Designing a minibinder for a YdhG-like protein

The target is a YdhG-like domain-containing protein from Flavobacteriia.

Target sequence: MANPKARNTVEYISFSPKWESHFNAIHKVLQNTELEETIKWGAPCYTFKGKNLIGMVGFKNHCAVWFHKGALLKDDNDILINAQPGKTQMLRQIRYTENETVDTQLLENYISETIENEKG

Starting binder: SKEEKKLRKELKKALKELEKIRKKVRKKKITAEELYKELMKAGLFKIDLSKAKDPEARELLEKVSKVFLEIAKFDDKAGEFYFSIFPKVDEQ

Modelled complex:
Amino acid sequence: MANPKARNTVEYISFSPKWESHFNAIHKVLQNTELEETIKWGAPCYTFKGKNLIGMVGFKNHCAVWFHKGALLKDDNDILINAQPGKTQMLRQIRYTENETVDTQLLENYISETIENEKG
Amino acid sequence: SKEEKKLRKELKKALKELEKIRKKVRKKKITAEELYKELMKAGLFKIDLSKAKDPEARELLEKVSKVFLEIAKFDDKAGEFYFSIFPKVDEQ
Repeated sequence: MANPKARNTVEYISFSPKWESHFNAIHKVLQNTELEETIKWGAPCYTFKGKNLIGMVGFKNHCAVWFHKGALLKDDNDILINAQPGKTQMLRQIRYTENETVDTQLLENYISETIENEKG
Repeated sequence: SKEEKKLRKELKKALKELEKIRKKVRKKKITAEELYKELMKAGLFKIDLSKAKDPEARELLEKVSKVFLEIAKFDDKAGEFYFSIFPKVDEQ
């Protein structure tokens, strides 16, 4: 859920205790990239050269890593979801329920691919 | 410009629709299924929010965002709708 009071990702995670372990794992993977971390519209946003690339957000029944150019990912594991079919062309997400753990190697592979796509 | 005036008018209309929905949510007069349908009818997917560059449009967009977030706390589909449109506002 967006939190307009969050000034950075660590603070955002502290406001989302239900998803703390998921978010810590996701954030740790993203911290090891060249992406710039910020908060946009109340949630963590990771940018490449000023363009939104990755988002991280929690909801009531799941949390998600959002890929702003997710349609360009190969997704050989067939895990990407389009939350708004017919409305969003590029936006995709990896979704985690409370009982799922973050597969950090798989996530790292997806993040690395989308970064390489931006580099051309 | 004429495009900026049109955008501000669209944002004002969307804000009024969202305020009506928020009122129903606060009064518990709406189900999750009805909520999502009403949000889709508010027309936010049809508005190019990235064009909200002038100060009046930005102020309206902030108000729209605030009301939408109150609604989004009620239902995960509404929350996903929010994140389908708002983070793109500051993208070029």

All structures and binding effects described here are computed predictions, not measurements.

Q: The binder's E80 forms a salt bridge with target R95, and its P87 backbone hydrogen-bonds to target N52. Is E80Q/P87L predicted to enhance affinity, reduce it or leave it alone?

A: Predicted affinity is greatly enhanced, making this the best design so far. Q80 rests against the target's R95 and hydrogen-bonds to its H62 and Q93, while L87 lies against its W66 and H68. Both the new bond to Q93 and leucine's cover of aromatic rings may help.

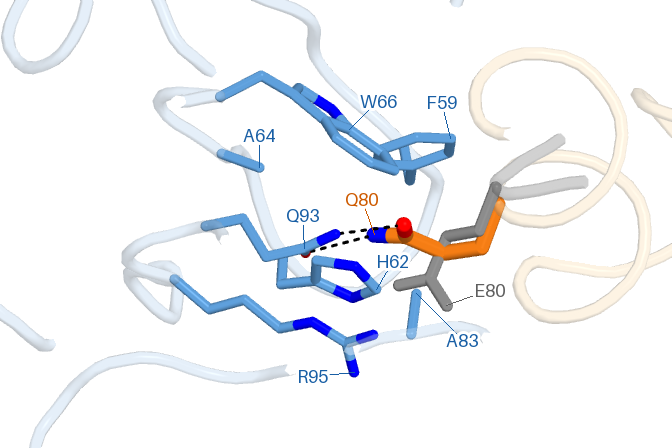
E80Q near target H62, Q93 and R95, with the old side chain gray, the new one orange and target residues blue. Each close-up shows one of several predicted models, with close polar atoms joined by dashes; the discussion ignores those that don't recur across predictions.

Q: Binder L87 touches target W66 and H68, while binder K88 has no lasting contact. Does L87F/K88R give a stronger predicted binder, a weaker one or no change?

A: Essentially no change is predicted, so neither mutation is kept. F87 also reaches target G55 and V57, and R88 meets target L91, but the added contact brings no clear benefit.

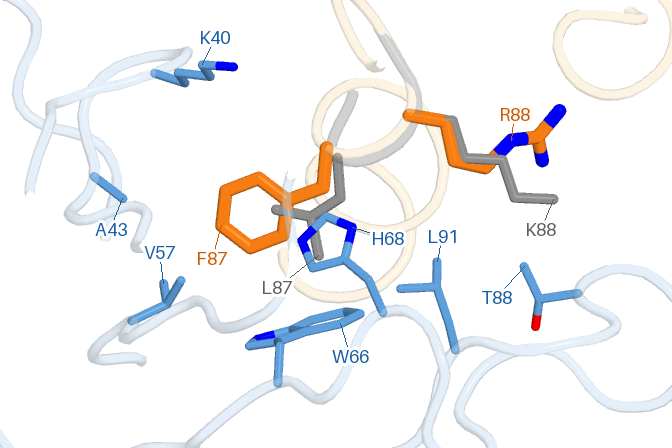
L87F/K88R near target V57, W66, H68 and L91.

Q: Binder E62 leans on target W41, and binder Q80 hydrogen-bonds to target H62 and Q93. How does E62F/Q80L affect predicted binding strength?

A: Predicted strength falls below that of the best design so far. F62 loses steady contact, and L80 keeps much of the packing but cannot make glutamine's hydrogen bonds. Either loss could matter.

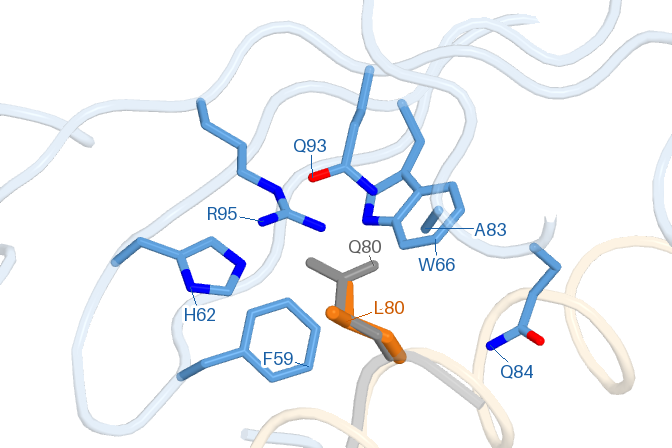
Q80L near target F59, H62, W66 and Q93.

Q: Binder Q80 and L87 both touch target W66. Does Q80E/L87V improve predicted binding over the best design so far?

A: No, predicted binding declines. E80 regains the salt bridge to target R95 but lacks the bond to target Q93. V87 touches the target's H68 and L91 but misses its W66, so the salt bridge apparently cannot offset the losses.

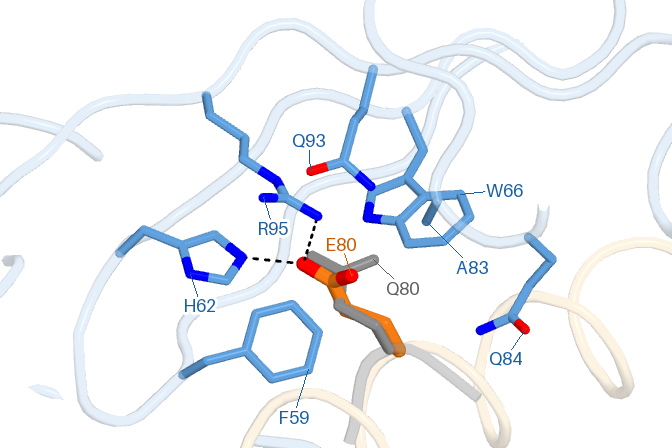
Q80E near target H62, Q93 and R95.

Q: Binder E62 contacts target W41, and binder S84 contacts target Q84. Is E62I/S84N positive, negative or null for predicted affinity?

A: Negative, most likely. N84 adds a hydrogen bond to target Q84, but the binder's Y36 and F45 lose hold of that residue, and I62 leaves target W41. The new bond may not repay the disruption.

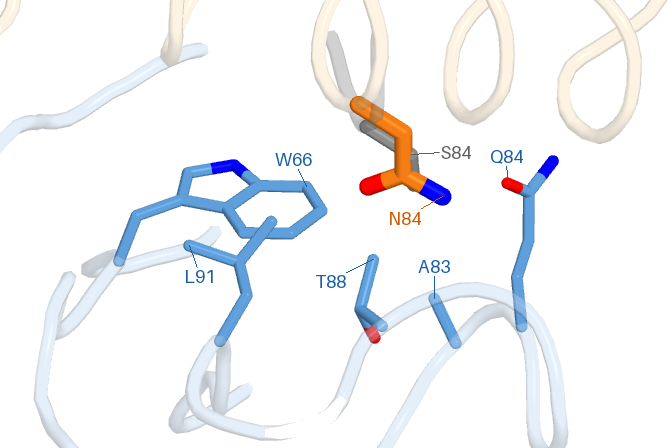
S84N near target Q84 and T88.

Q: Binder F81 grazes target Q84, and the binder's D90 backbone hydrogen-bonds to target K40 and N52. Is F81Y/D90E expected to be affinity-enhancing, reducing or neutral?

A: Affinity-reducing, in the prediction. Y81 sits more firmly against target Q84, but E90 only brushes its former partners. Losing those backbone bonds may be the cost.

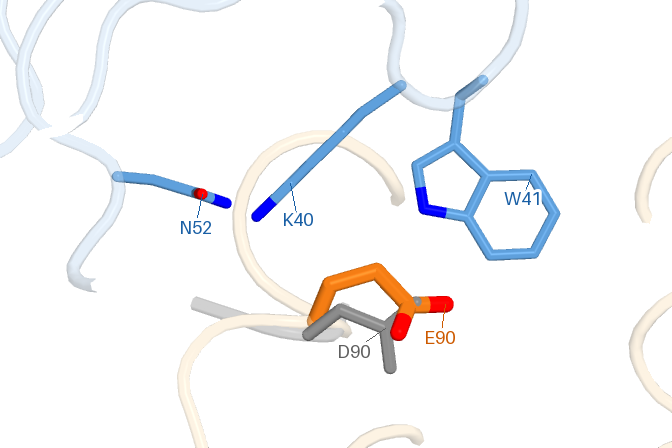
D90E near target K40, W41 and N52.

Q: Binder Y36 hydrogen-bonds to target Q84, and binder D76 to the backbone of target K60 and N61. Is Y36N/D76Y predicted to bind more strongly, more weakly or the same?

A: It is a much weaker predicted binder. N36 has no stable contact, and Y76 touches only target H62. A small carboxylate probably suits this target loop better than a bulky ring, though the loss at binder position 36 may contribute.

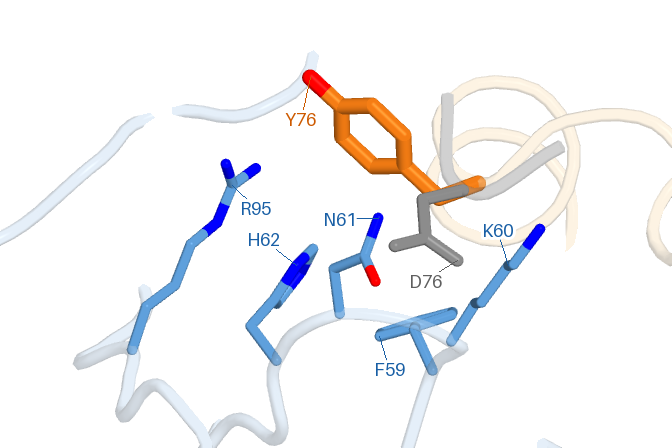
D76Y near target F59, K60, N61 and H62.

Q: The binder's loop residue F45 covers target Q84, K87 and T88, and its F83 nestles among target M1, A2, A43, V57, F59 and W66. What does F45T/F83L do to modelled binding strength?

A: Modelled strength drops sharply. T45 loses contact, and L83 retains only target V57, F59 and W66. The smaller side chains seem unable to replace the rings.

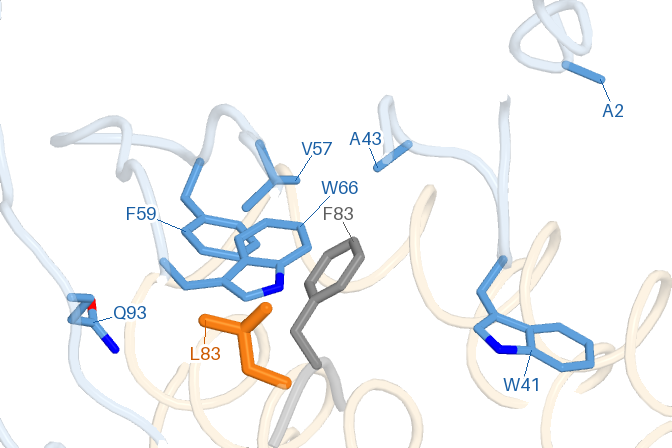
F83L near target A2, A43, V57, F59 and W66.

Q: Binder L61 rests on target W41, and binder S84 on target Q84. Does L61R/S84L beat the best design so far in predicted binding?

A: No, predicted binding declines steeply. R61 still touches target W41, and L84 adds target W66 and T88. Charge beside the tryptophan or crowding at binder position 84 could be responsible.

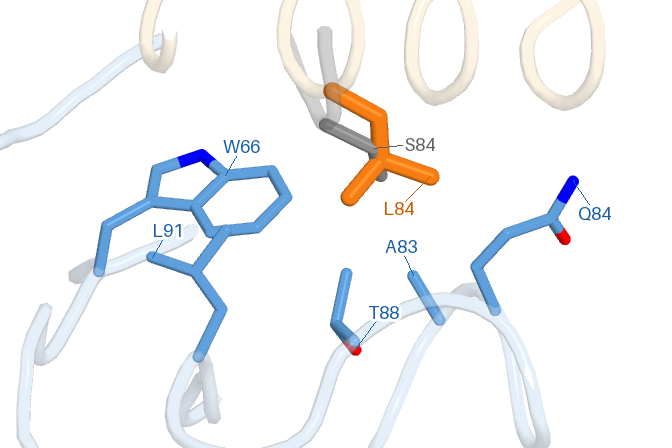
S84L near target W66, Q84 and T88.

Q: Binder E33, in helix 2, has no steady target partner, while L69, in helix 3, touches target A2 and P4. Does E33K/L69A rate as positive, negative or null for predicted affinity?

A: Positive, most likely, and this mutant becomes the best design so far. K33 has no partner either, A69 only skims target A2, and the binder's F86 backbone regains a hydrogen bond to target W41. That bond also appears in losing mutants, so the contacts do not explain the gain.

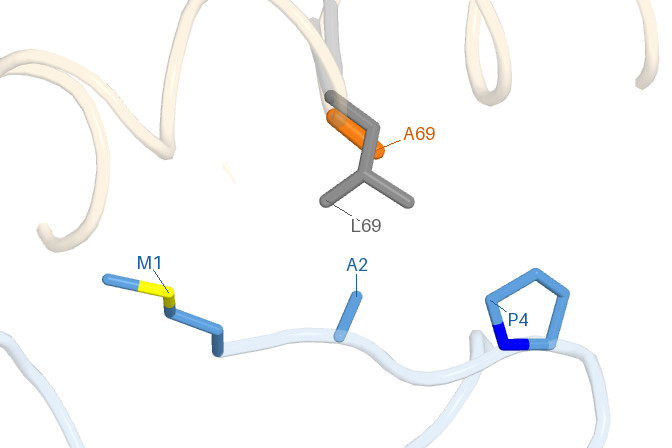
L69A near target M1, A2 and P4.

Q: Binder R58 lightly touches target W41, as binder G79 does target F59. Should R58W/G79L enhance, reduce or preserve computed affinity?

A: Computed affinity is greatly reduced. W58 settles on target W41 and L79 on target M1 and F59, but the binder's Q80 loses its hydrogen bond to target H62. Bulk in place of glycine may disturb its neighbour.

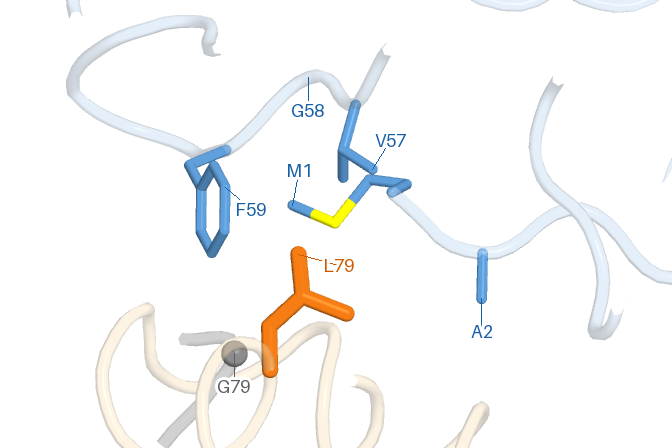
G79L near target M1 and F59.

Q: In binder helix 3, E62 meets target W41 and K73 meets target M1. Is E62L/K73F a stronger, weaker or unchanged binder in the prediction?

A: A far weaker predicted binder. Both contacts survive, F73 adds target A2, and binder Q80 slips off target R95. These small shifts do not readily explain so large a drop.

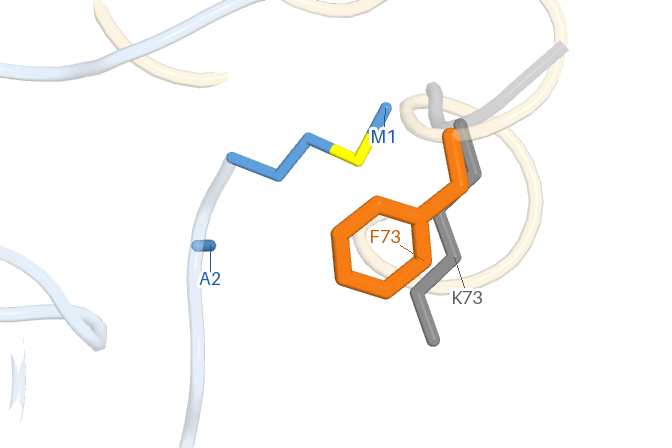
K73F near target M1 and A2.

Q: Binder R58 grazes target W41, and binder L61 lies against it. What is the impact of R58E/L61E on predicted binding strength?

A: Predicted strength decreases greatly. E58 has no steady contact, E61 hardly reaches the ring, and binder E62 loses it too. Clustered negative charges probably make a poor surface for tryptophan.

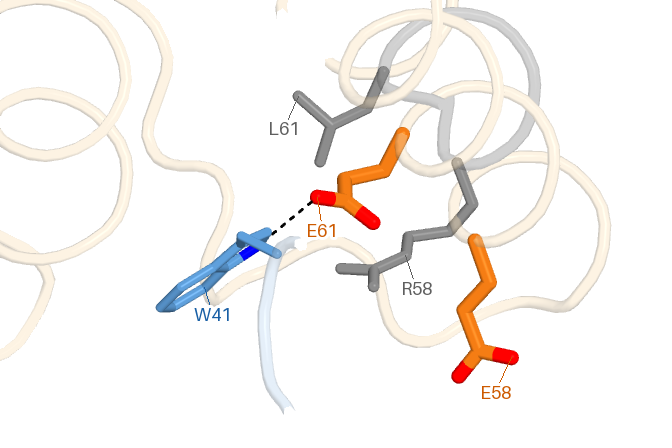
R58E/L61E near target W41.

Q: Binder K73 touches target M1, and binder L87 covers target W66 and H68. Does K73V/L87Q improve modelled binding over the best design so far?

A: No, modelled binding is much worse. V73 keeps its contact and Q87 hydrogen-bonds to target H68, but binder E91 loses its packing there and its backbone bond to target N52. A polar amide may suit this aromatic patch less well than leucine.

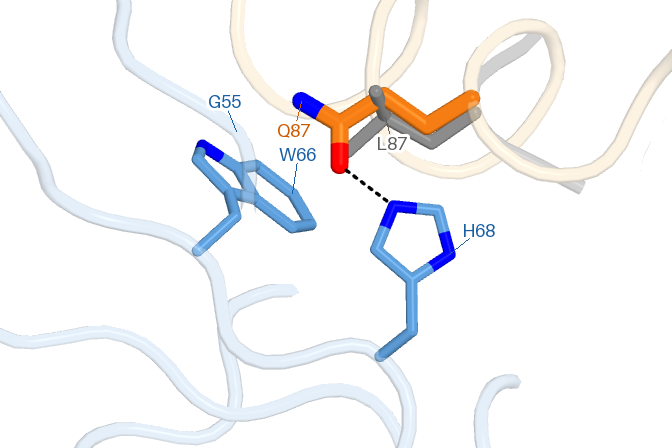
L87Q near target G55, W66 and H68.

Q: In binder helix 2, M40 lies against target K87, and A42 makes no lasting contact. Is M40E/A42V positive, negative or null for predicted affinity?

A: Most likely positive, and it becomes the best design so far. E40 forms a salt bridge with target K87, while V42 stays off the interface. Charge pairing is the plausible reason, though the mutations are not tested separately.

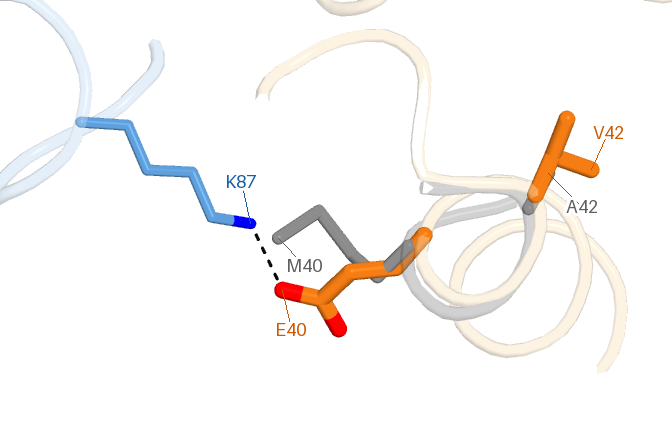
M40E/A42V with target K87.

Q: Binder S84 touches target Q84, and the binder's loop residue E91 hydrogen-bonds to target N52 and H68. Is S84V/E91I predicted to be affinity-enhancing, reducing or neutral?

A: Strongly affinity-reducing, by prediction. V84 adds target W66 and T88, but I91 loses the hydrogen bonds and merely brushes target K40. Lost polar contacts and crowding at binder position 84 are both possible causes.

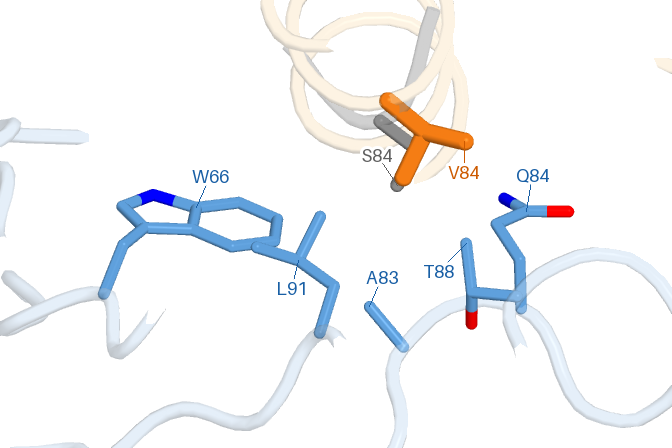
S84V near target W66, Q84 and T88.

The overall best design carries E33K/M40E/A42V/L69A/E80Q/P87L. It is predicted to bind far better than the start, with a confidently modelled interface.

Final binder: SKEEKKLRKELKKALKELEKIRKKVRKKKITAKELYKELEKVGLFKIDLSKAKDPEARELLEKVSKVFAEIAKFDDKAGQFYFSIFLKVDEQ

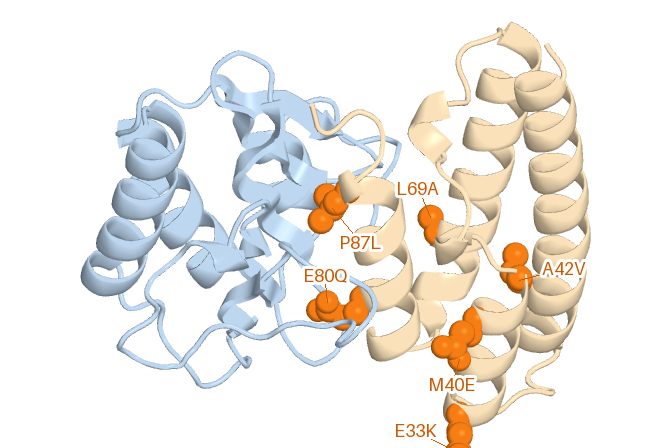
The final complex, with the target pale blue, the binder pale orange and side chains that differ from the start as orange spheres.

The predictions favor an interface built around binder helix 4. They prefer aspartate at 76 for the backbone of target K60 and N61, glutamine at 80 for target H62 and Q93, and phenylalanine at 83 for the hydrophobic patch around target V57, F59 and W66. At 87, leucine or perhaps phenylalanine covers target W66 and H68.

Around that core, they favor a hydrophobic binder L61 against target W41, binder Y36 and F45 beside target Q84 and K87, an acidic binder E40 opposite target K87, and binder E91 bonded to target N52 and H68.

They disfavor charge at binder position 61, hydrophobic replacements at 62 and 73, larger residues at 79 and 84, and a polar residue at 87. Each lesson is tentative because the mutations come in pairs, but extra contact repeatedly fails to help when existing hydrogen bonds are lost along the way.